The target is a response regulator transcription factor from Ferruginibacter, possibly just one domain of it. The site is a mostly helical surface with a neighbouring loop, and the binder is a nanobody.

Target sequence: MAKILIVEDTEDILEMLDFIIQRHGHQSSVACCRAELLANLSIITPDLILMDVMLKNEDGRKLCKEVKETNPNIKVILLSASFEKLKTYRENKADDFIEKPFDINTLLAKINKHLS

Starting nanobody: QVQLQESGGGLVQPGGSLRLSCAASGSISDINITGWYRQTPGNQRELVATITDDGRIRYADSLKGRFTISRENAENTVYLQMNSLKPEDTAIYYCKYLDFDYYFIPNSYWGQGTQVTVSS

Every structure and binding outcome here is computed, not measured. Numbering runs sequentially along each chain, without an antibody scheme. Each variant mutates the template, the best nanobody so far.

## Position 96

What happens if we change lysine 96 to arginine in CDR3?

Result: Computed binding goes down. Lys96 forms salt bridges with target Asp12 and Glu15, whereas the arginine variant cannot be placed reliably. Positive charge alone seems insufficient, and lysine stays.

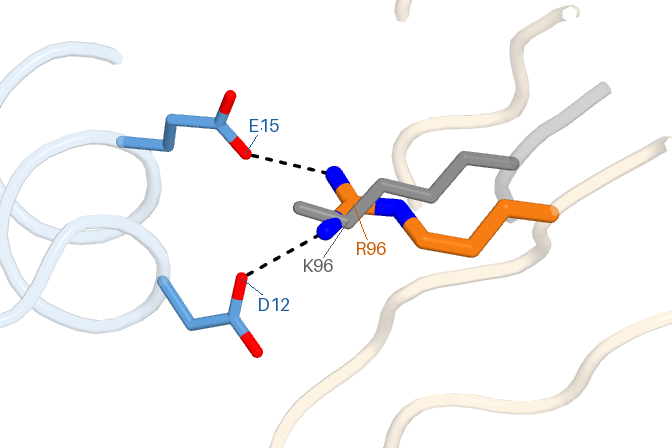
Lysine 96 to arginine beside target Asp12 and Glu15, with the old side chain gray, the new orange and target residues blue. The close-ups each come from a single predicted structure, whose polar contacts are dashed; the text counts only contacts that most of the models share.

## Position 56

How does arginine 56 to tyrosine, in CDR2, fare?

Result: The mutation is predicted to be neutral. Both side chains rest against target Gln22, and tyrosine adds a hydrogen bond to it. Elsewhere, contacts with target Glu11 appear while binder Pro106 leaves target Met16. These changes may cancel out, and the template is unchanged.

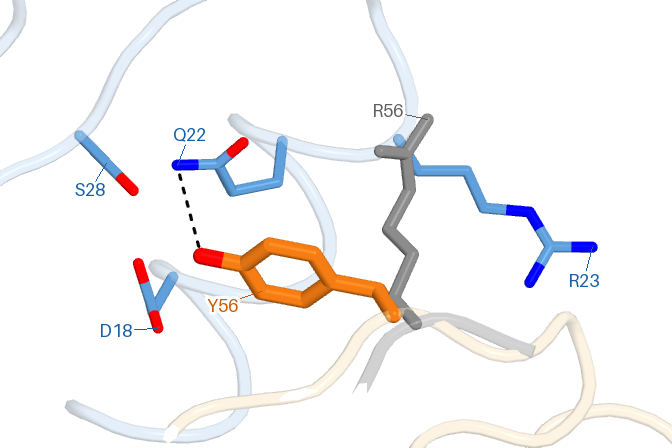
Arginine 56 to tyrosine, with target Asp18, Gln22 and Arg23.

## Position 33

In CDR1, what follows from isoleucine 33 to tyrosine?

Result: The modelled interface deteriorates sharply. Ile33 lies against target Glu15 and Phe19, but with tyrosine no dependable arrangement emerges. The ring may be too large for this space, and isoleucine is retained.

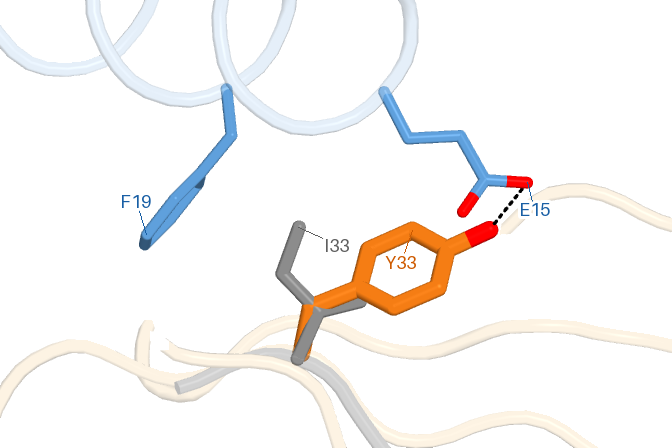
Isoleucine 33 to tyrosine, with target Glu15 and Phe19.

## Positions 33 and 54

What about isoleucine 33 to tryptophan together with aspartate 54 to valine in CDR2?

Result: Computed binding goes far down, and neither is kept. The pair replaces Ile33's compact side chain and removes Asp54's salt bridge to target Arg23, leaving the complex uncertain. Crowding at 33 would fit the tyrosine result, but the two effects cannot be separated.

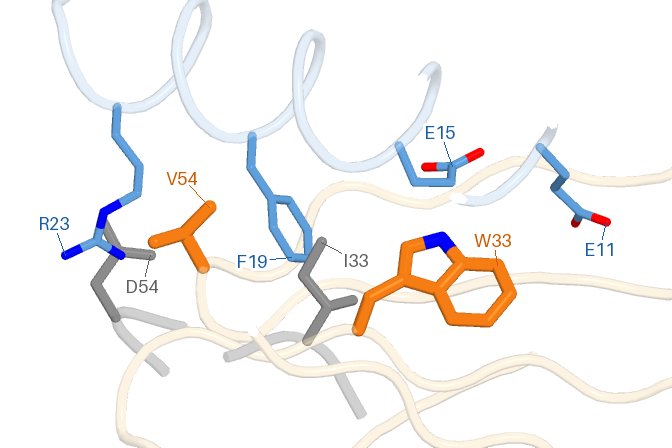
Isoleucine 33 to tryptophan and aspartate 54 to valine, with target Glu15, Phe19 and Arg23.

## Position 104

Changing phenylalanine 104 to tyrosine adds one hydroxyl to CDR3. What does it do?

Result: It is predicted to be deleterious and is dropped. Binder Phe104 nestles among target Met16, Leu17, Ile20, Phe102, Ile104 and Leu107. Tyrosine's placement is unresolved, but burying a polar group in this oily pocket is probably costly.

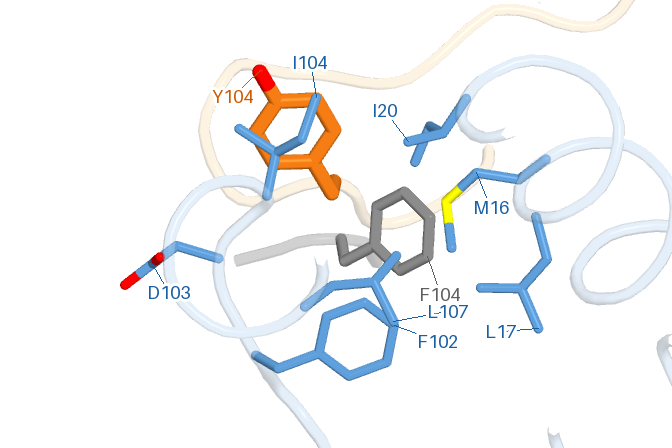
Phenylalanine 104 to tyrosine, with target Met16, Leu17, Ile20, Phe102 and Leu107.

## Position 98

Where does leucine 98 to tyrosine, also in CDR3, take us?

Result: Computed binding falls steeply. Leu98 sits against target Asp12 and Glu15, and the variant has no trustworthy fit. A long, rigid ring may not match the space leucine occupies, and leucine stays.

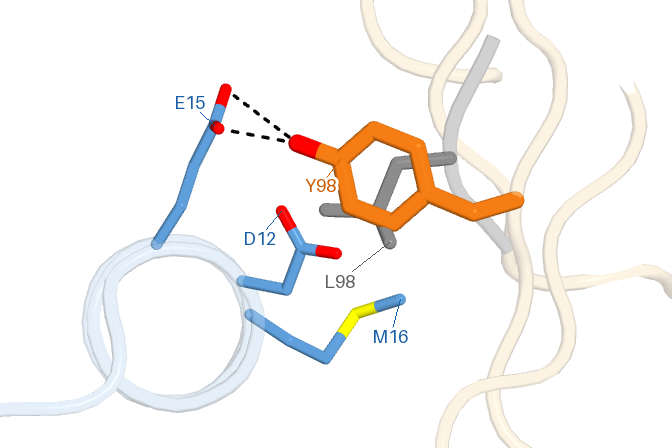
Leucine 98 to tyrosine, with target Asp12, Glu15 and Met16.

## Position 104 again

How does the pocket respond to phenylalanine 104 to tryptophan?

Result: The modelled interface deteriorates, and phenylalanine remains. Its hydrophobic contacts give way to an uncertain placement. Since tyrosine and tryptophan are both larger, the pocket may already be full.

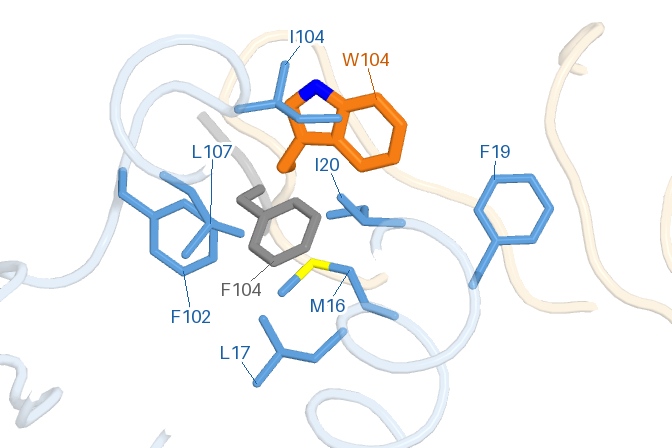
Phenylalanine 104 to tryptophan, with target Met16, Ile20, Phe102 and Ile104.

## Position 96 again

Suppose we change lysine 96 to tyrosine. What then?

Result: This is predicted to be strongly deleterious and is discarded. Tyrosine cannot make lysine's salt bridges to target Asp12 and Glu15, and no reliable complex emerges. Arginine's smaller penalty suggests that charge matters alongside shape.

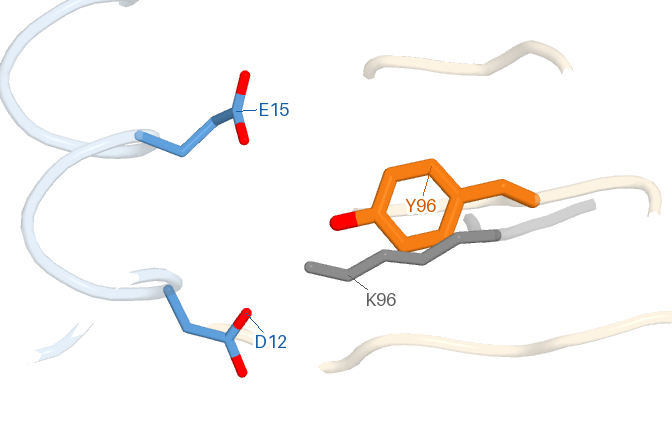
Lysine 96 to tyrosine, with target Asp12 and Glu15.

## Position 100

What do you expect from phenylalanine 100 to tyrosine in CDR3?

Result: Computed binding goes down, so Phe100 stays. Its ring touches target Met16, Phe19 and Ile20. The variant's contacts are unclear, but these nonpolar neighbours probably offer a hydroxyl little in exchange for lost water.

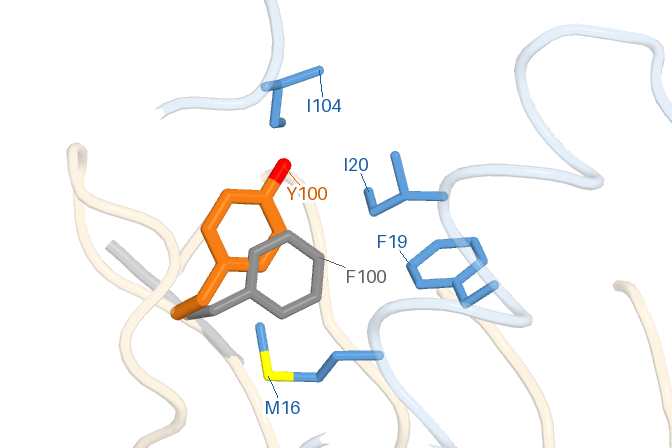
Phenylalanine 100 to tyrosine, with target Met16, Phe19 and Ile20.

## Position 106

Further along CDR3, what comes of proline 106 to methionine?

Result: The modelled interface deteriorates. Pro106 meets target Asp12, Ile13 and Met16, while the variant finds no convincing position. Proline, which is retained, restricts the backbone and may brace the loop carrying binder Phe104.

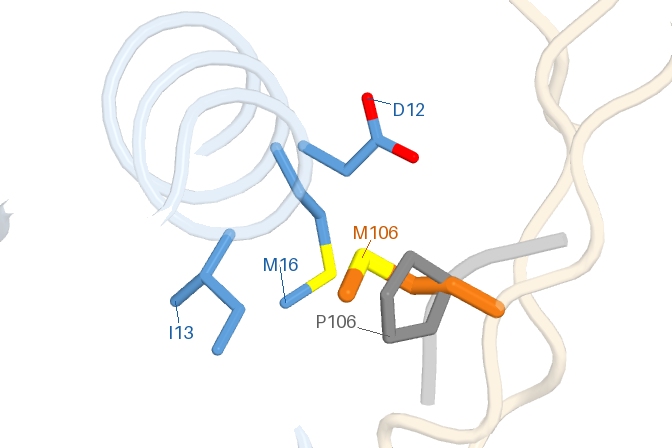
Proline 106 to methionine, with target Asp12, Ile13 and Met16.

## Position 52

Back in CDR2, how does threonine 52 to phenylalanine compare?

Result: It is predicted to be deleterious, and threonine stays. Thr52 leans on target Phe19, but the variant's geometry is too uncertain to show any ring pairing. There may be room for only a small side chain.

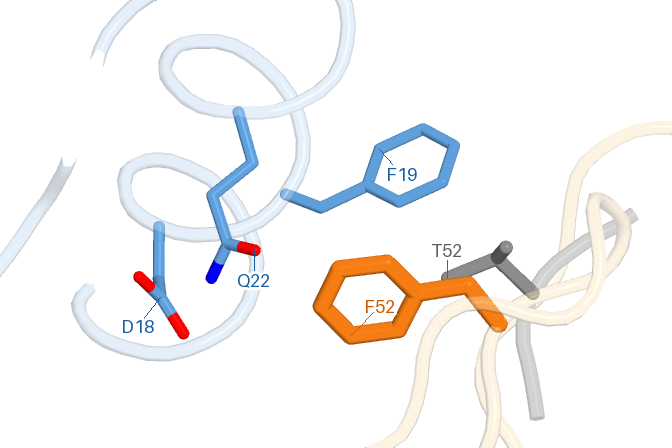
Threonine 52 to phenylalanine, with target Asp18, Phe19 and Gln22.

## Position 98 again

What if we go smaller and more polar, with leucine 98 to threonine?

Result: Computed binding drops markedly. No dependable contacts replace leucine's packing against target Asp12 and Glu15. Taken with tyrosine, this suggests a need for leucine's particular size and shape, which the template keeps.

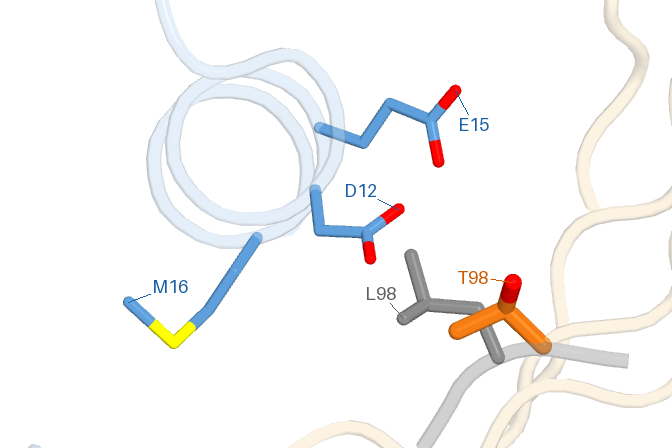
Leucine 98 to threonine, with target Asp12, Glu15 and Met16.

## Position 53

What is the effect of aspartate 53 to valine in CDR2?

Result: Computed binding goes up, and this becomes the template. Aspartate's salt bridge to target Arg23 is exchanged for valine's packing against target Phe19. Among other shifts, binder Asp54 also reaches that ring, and binder Arg56 pairs with target Asp18. Covering an aromatic surface may be worth more than the lost charge pair.

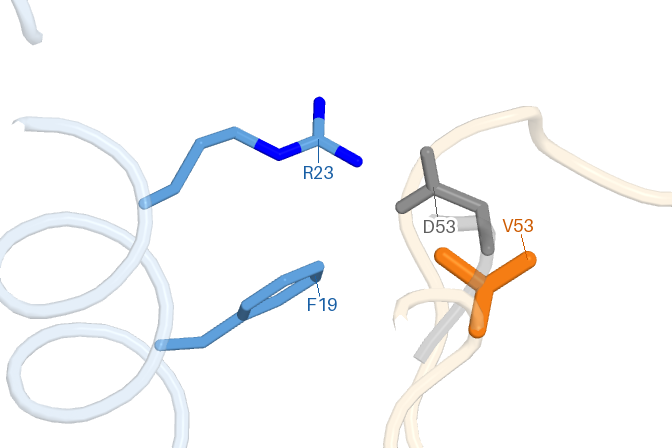
Aspartate 53 to valine, with target Phe19 and Arg23.

## Position 32

And asparagine 32 to isoleucine, in CDR1?

Result: The modelled interface deteriorates greatly, so asparagine stays. Asn32 only grazes target Phe19, and isoleucine makes no consistent contact. Yet binder Asp54, Arg56 and Tyr102 lose interactions with target Phe19, Asp18 and Ile104, respectively. Asparagine may therefore support the shape of the binding loops.

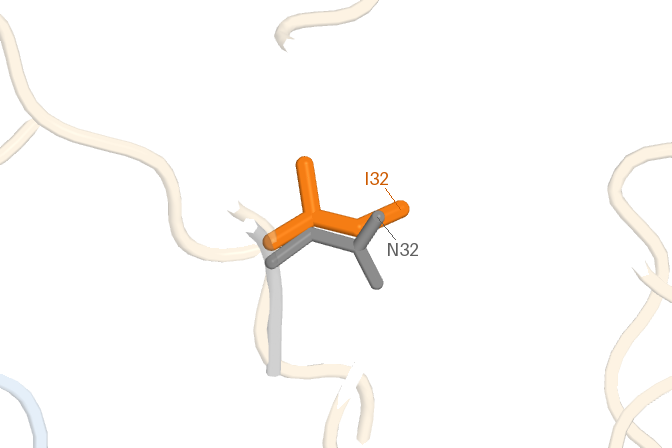
Asparagine 32 to isoleucine, with no target residue near enough to draw.

## Positions 50 and 102

How do threonine 50 to lysine in CDR2 and tyrosine 102 to phenylalanine in CDR3 fare together?

Result: The pair is predicted to be deleterious and is set aside. Lys50 forms a salt bridge with target Glu15, which threonine hardly reaches, but binder Arg58 loses its own, perhaps through competition. Binder Phe102 still touches target Asp103 but lacks tyrosine's hydrogen bonds to target Ile104 and Asn105. Binder Asp54 also loses its bridge to target Arg23. Neither mutation can be blamed alone.

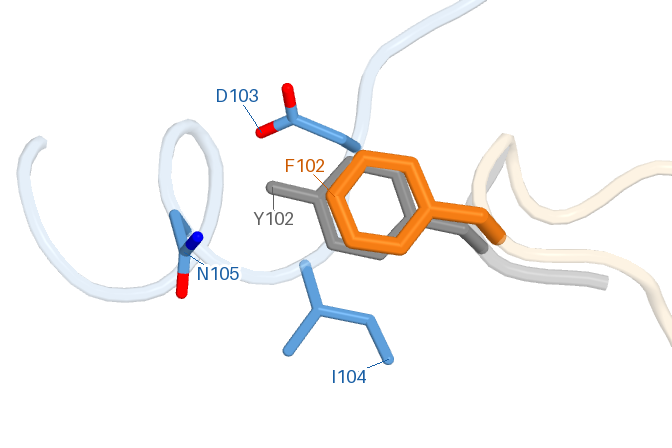
Tyrosine 102 to phenylalanine, with target Asp103, Ile104 and Asn105.

## Positions 31 and 100

What happens with isoleucine 31 to tryptophan in CDR1 plus phenylalanine 100 to tryptophan?

Result: Computed binding is essentially unchanged, and the template stands. Like their predecessors, Trp31 touches target Phe19, and Trp100 touches target Met16, Phe19 and Ile20. Other contacts come and go, so the added bulk seems tolerated without net benefit.

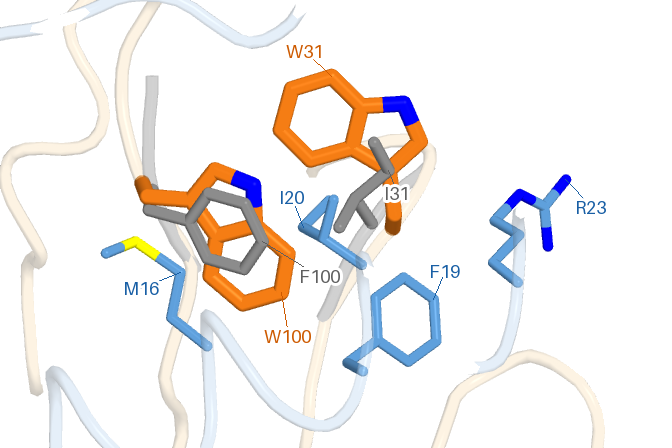
Isoleucine 31 and phenylalanine 100 to tryptophan, with target Met16, Phe19, Ile20 and Arg23.

## Position 56 again

What does arginine 56 to asparagine do?

Result: The modelled interface improves, giving a new template. Asn56 keeps arginine's contact with target Gln22 but gives up the salt bridge to target Asp18. Binder Arg58 takes over that bridge and reaches target Val30. A shorter side chain may give Arg58 room that bulky tyrosine, tried on an earlier template, does not.

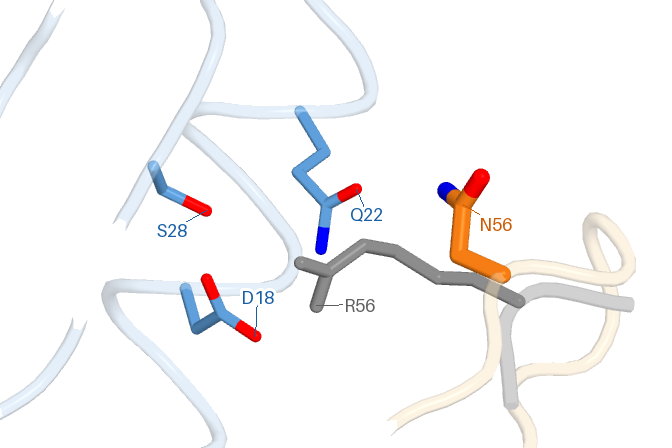
Arginine 56 to asparagine, with target Asp18, Gln22 and Ser28.

## Positions 31 and 102

What do you expect from isoleucine 31 to leucine with tyrosine 102 to valine?

Result: The pair is predicted to be beneficial, and both are kept. Leu31 preserves the contact with target Phe19. Val102 retains packing and a backbone hydrogen bond with target Ile104, while shedding tyrosine's contacts with target Asp103 and Asn105. Binder Asp30 gains a backbone hydrogen bond to target Arg23. The loops may settle more comfortably, though neither mutation can take sole credit.

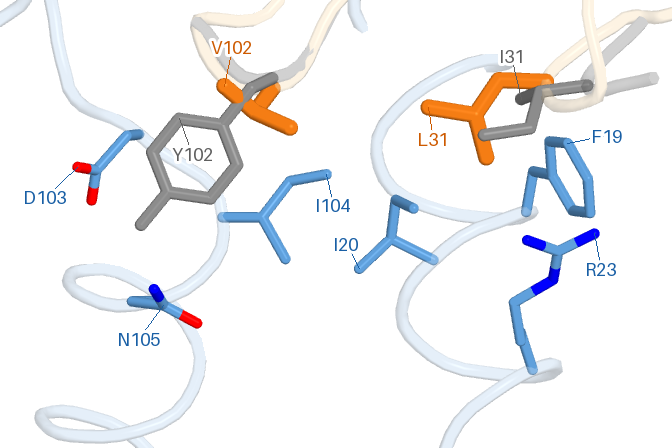
Isoleucine 31 to leucine and tyrosine 102 to valine, with target Phe19, Arg23 and Ile104.

## What the predictions favor

The best design carries Leu31, Val53, Asn56 and Val102. Its interface is confidently modelled, and its computed binding is far above the starting nanobody's.

Final nanobody: QVQLQESGGGLVQPGGSLRLSCAASGSISDLNITGWYRQTPGNQRELVATITVDGNIRYADSLKGRFTISRENAENTVYLQMNSLKPEDTAIYYCKYLDFDVYFIPNSYWGQGTQVTVSS

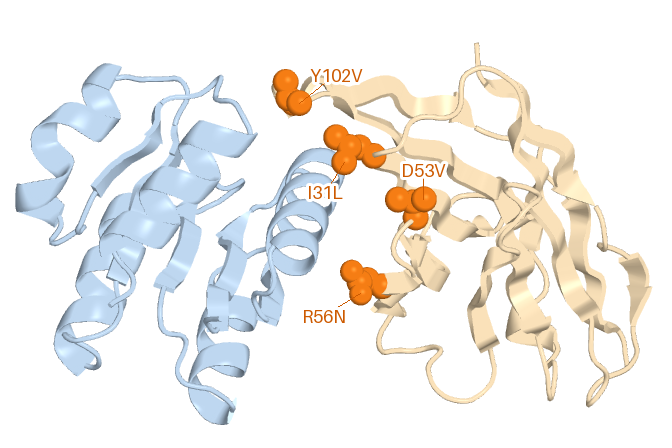
The final complex, with the target pale blue, the binder pale orange and the mutated side chains as orange spheres.

The predictions favor a hydrophobic centre, with binder Phe104 in the target's pocket, Phe100 nearby and proline at 106. Around target Phe19, they favor the binder's aliphatic Leu31, Ile33 and Val53 and its small Thr52. Toward the acidic target Asp12 and Glu15, they favor lysine at binder position 96 and leucine at 98. Elsewhere on the binder, they prefer a short polar residue at 56, Val102 in combination with Leu31, and Asn32 despite its scant contact.

They disfavor aromatic rings at binder positions 33, 52, 96 and 98, added hydroxyls at 100 and 104, tryptophan at 104 and threonine at 98. On this target, an extra hydrogen bond or salt bridge does not guarantee better predicted binding, so weigh each against what its neighbours gain or lose.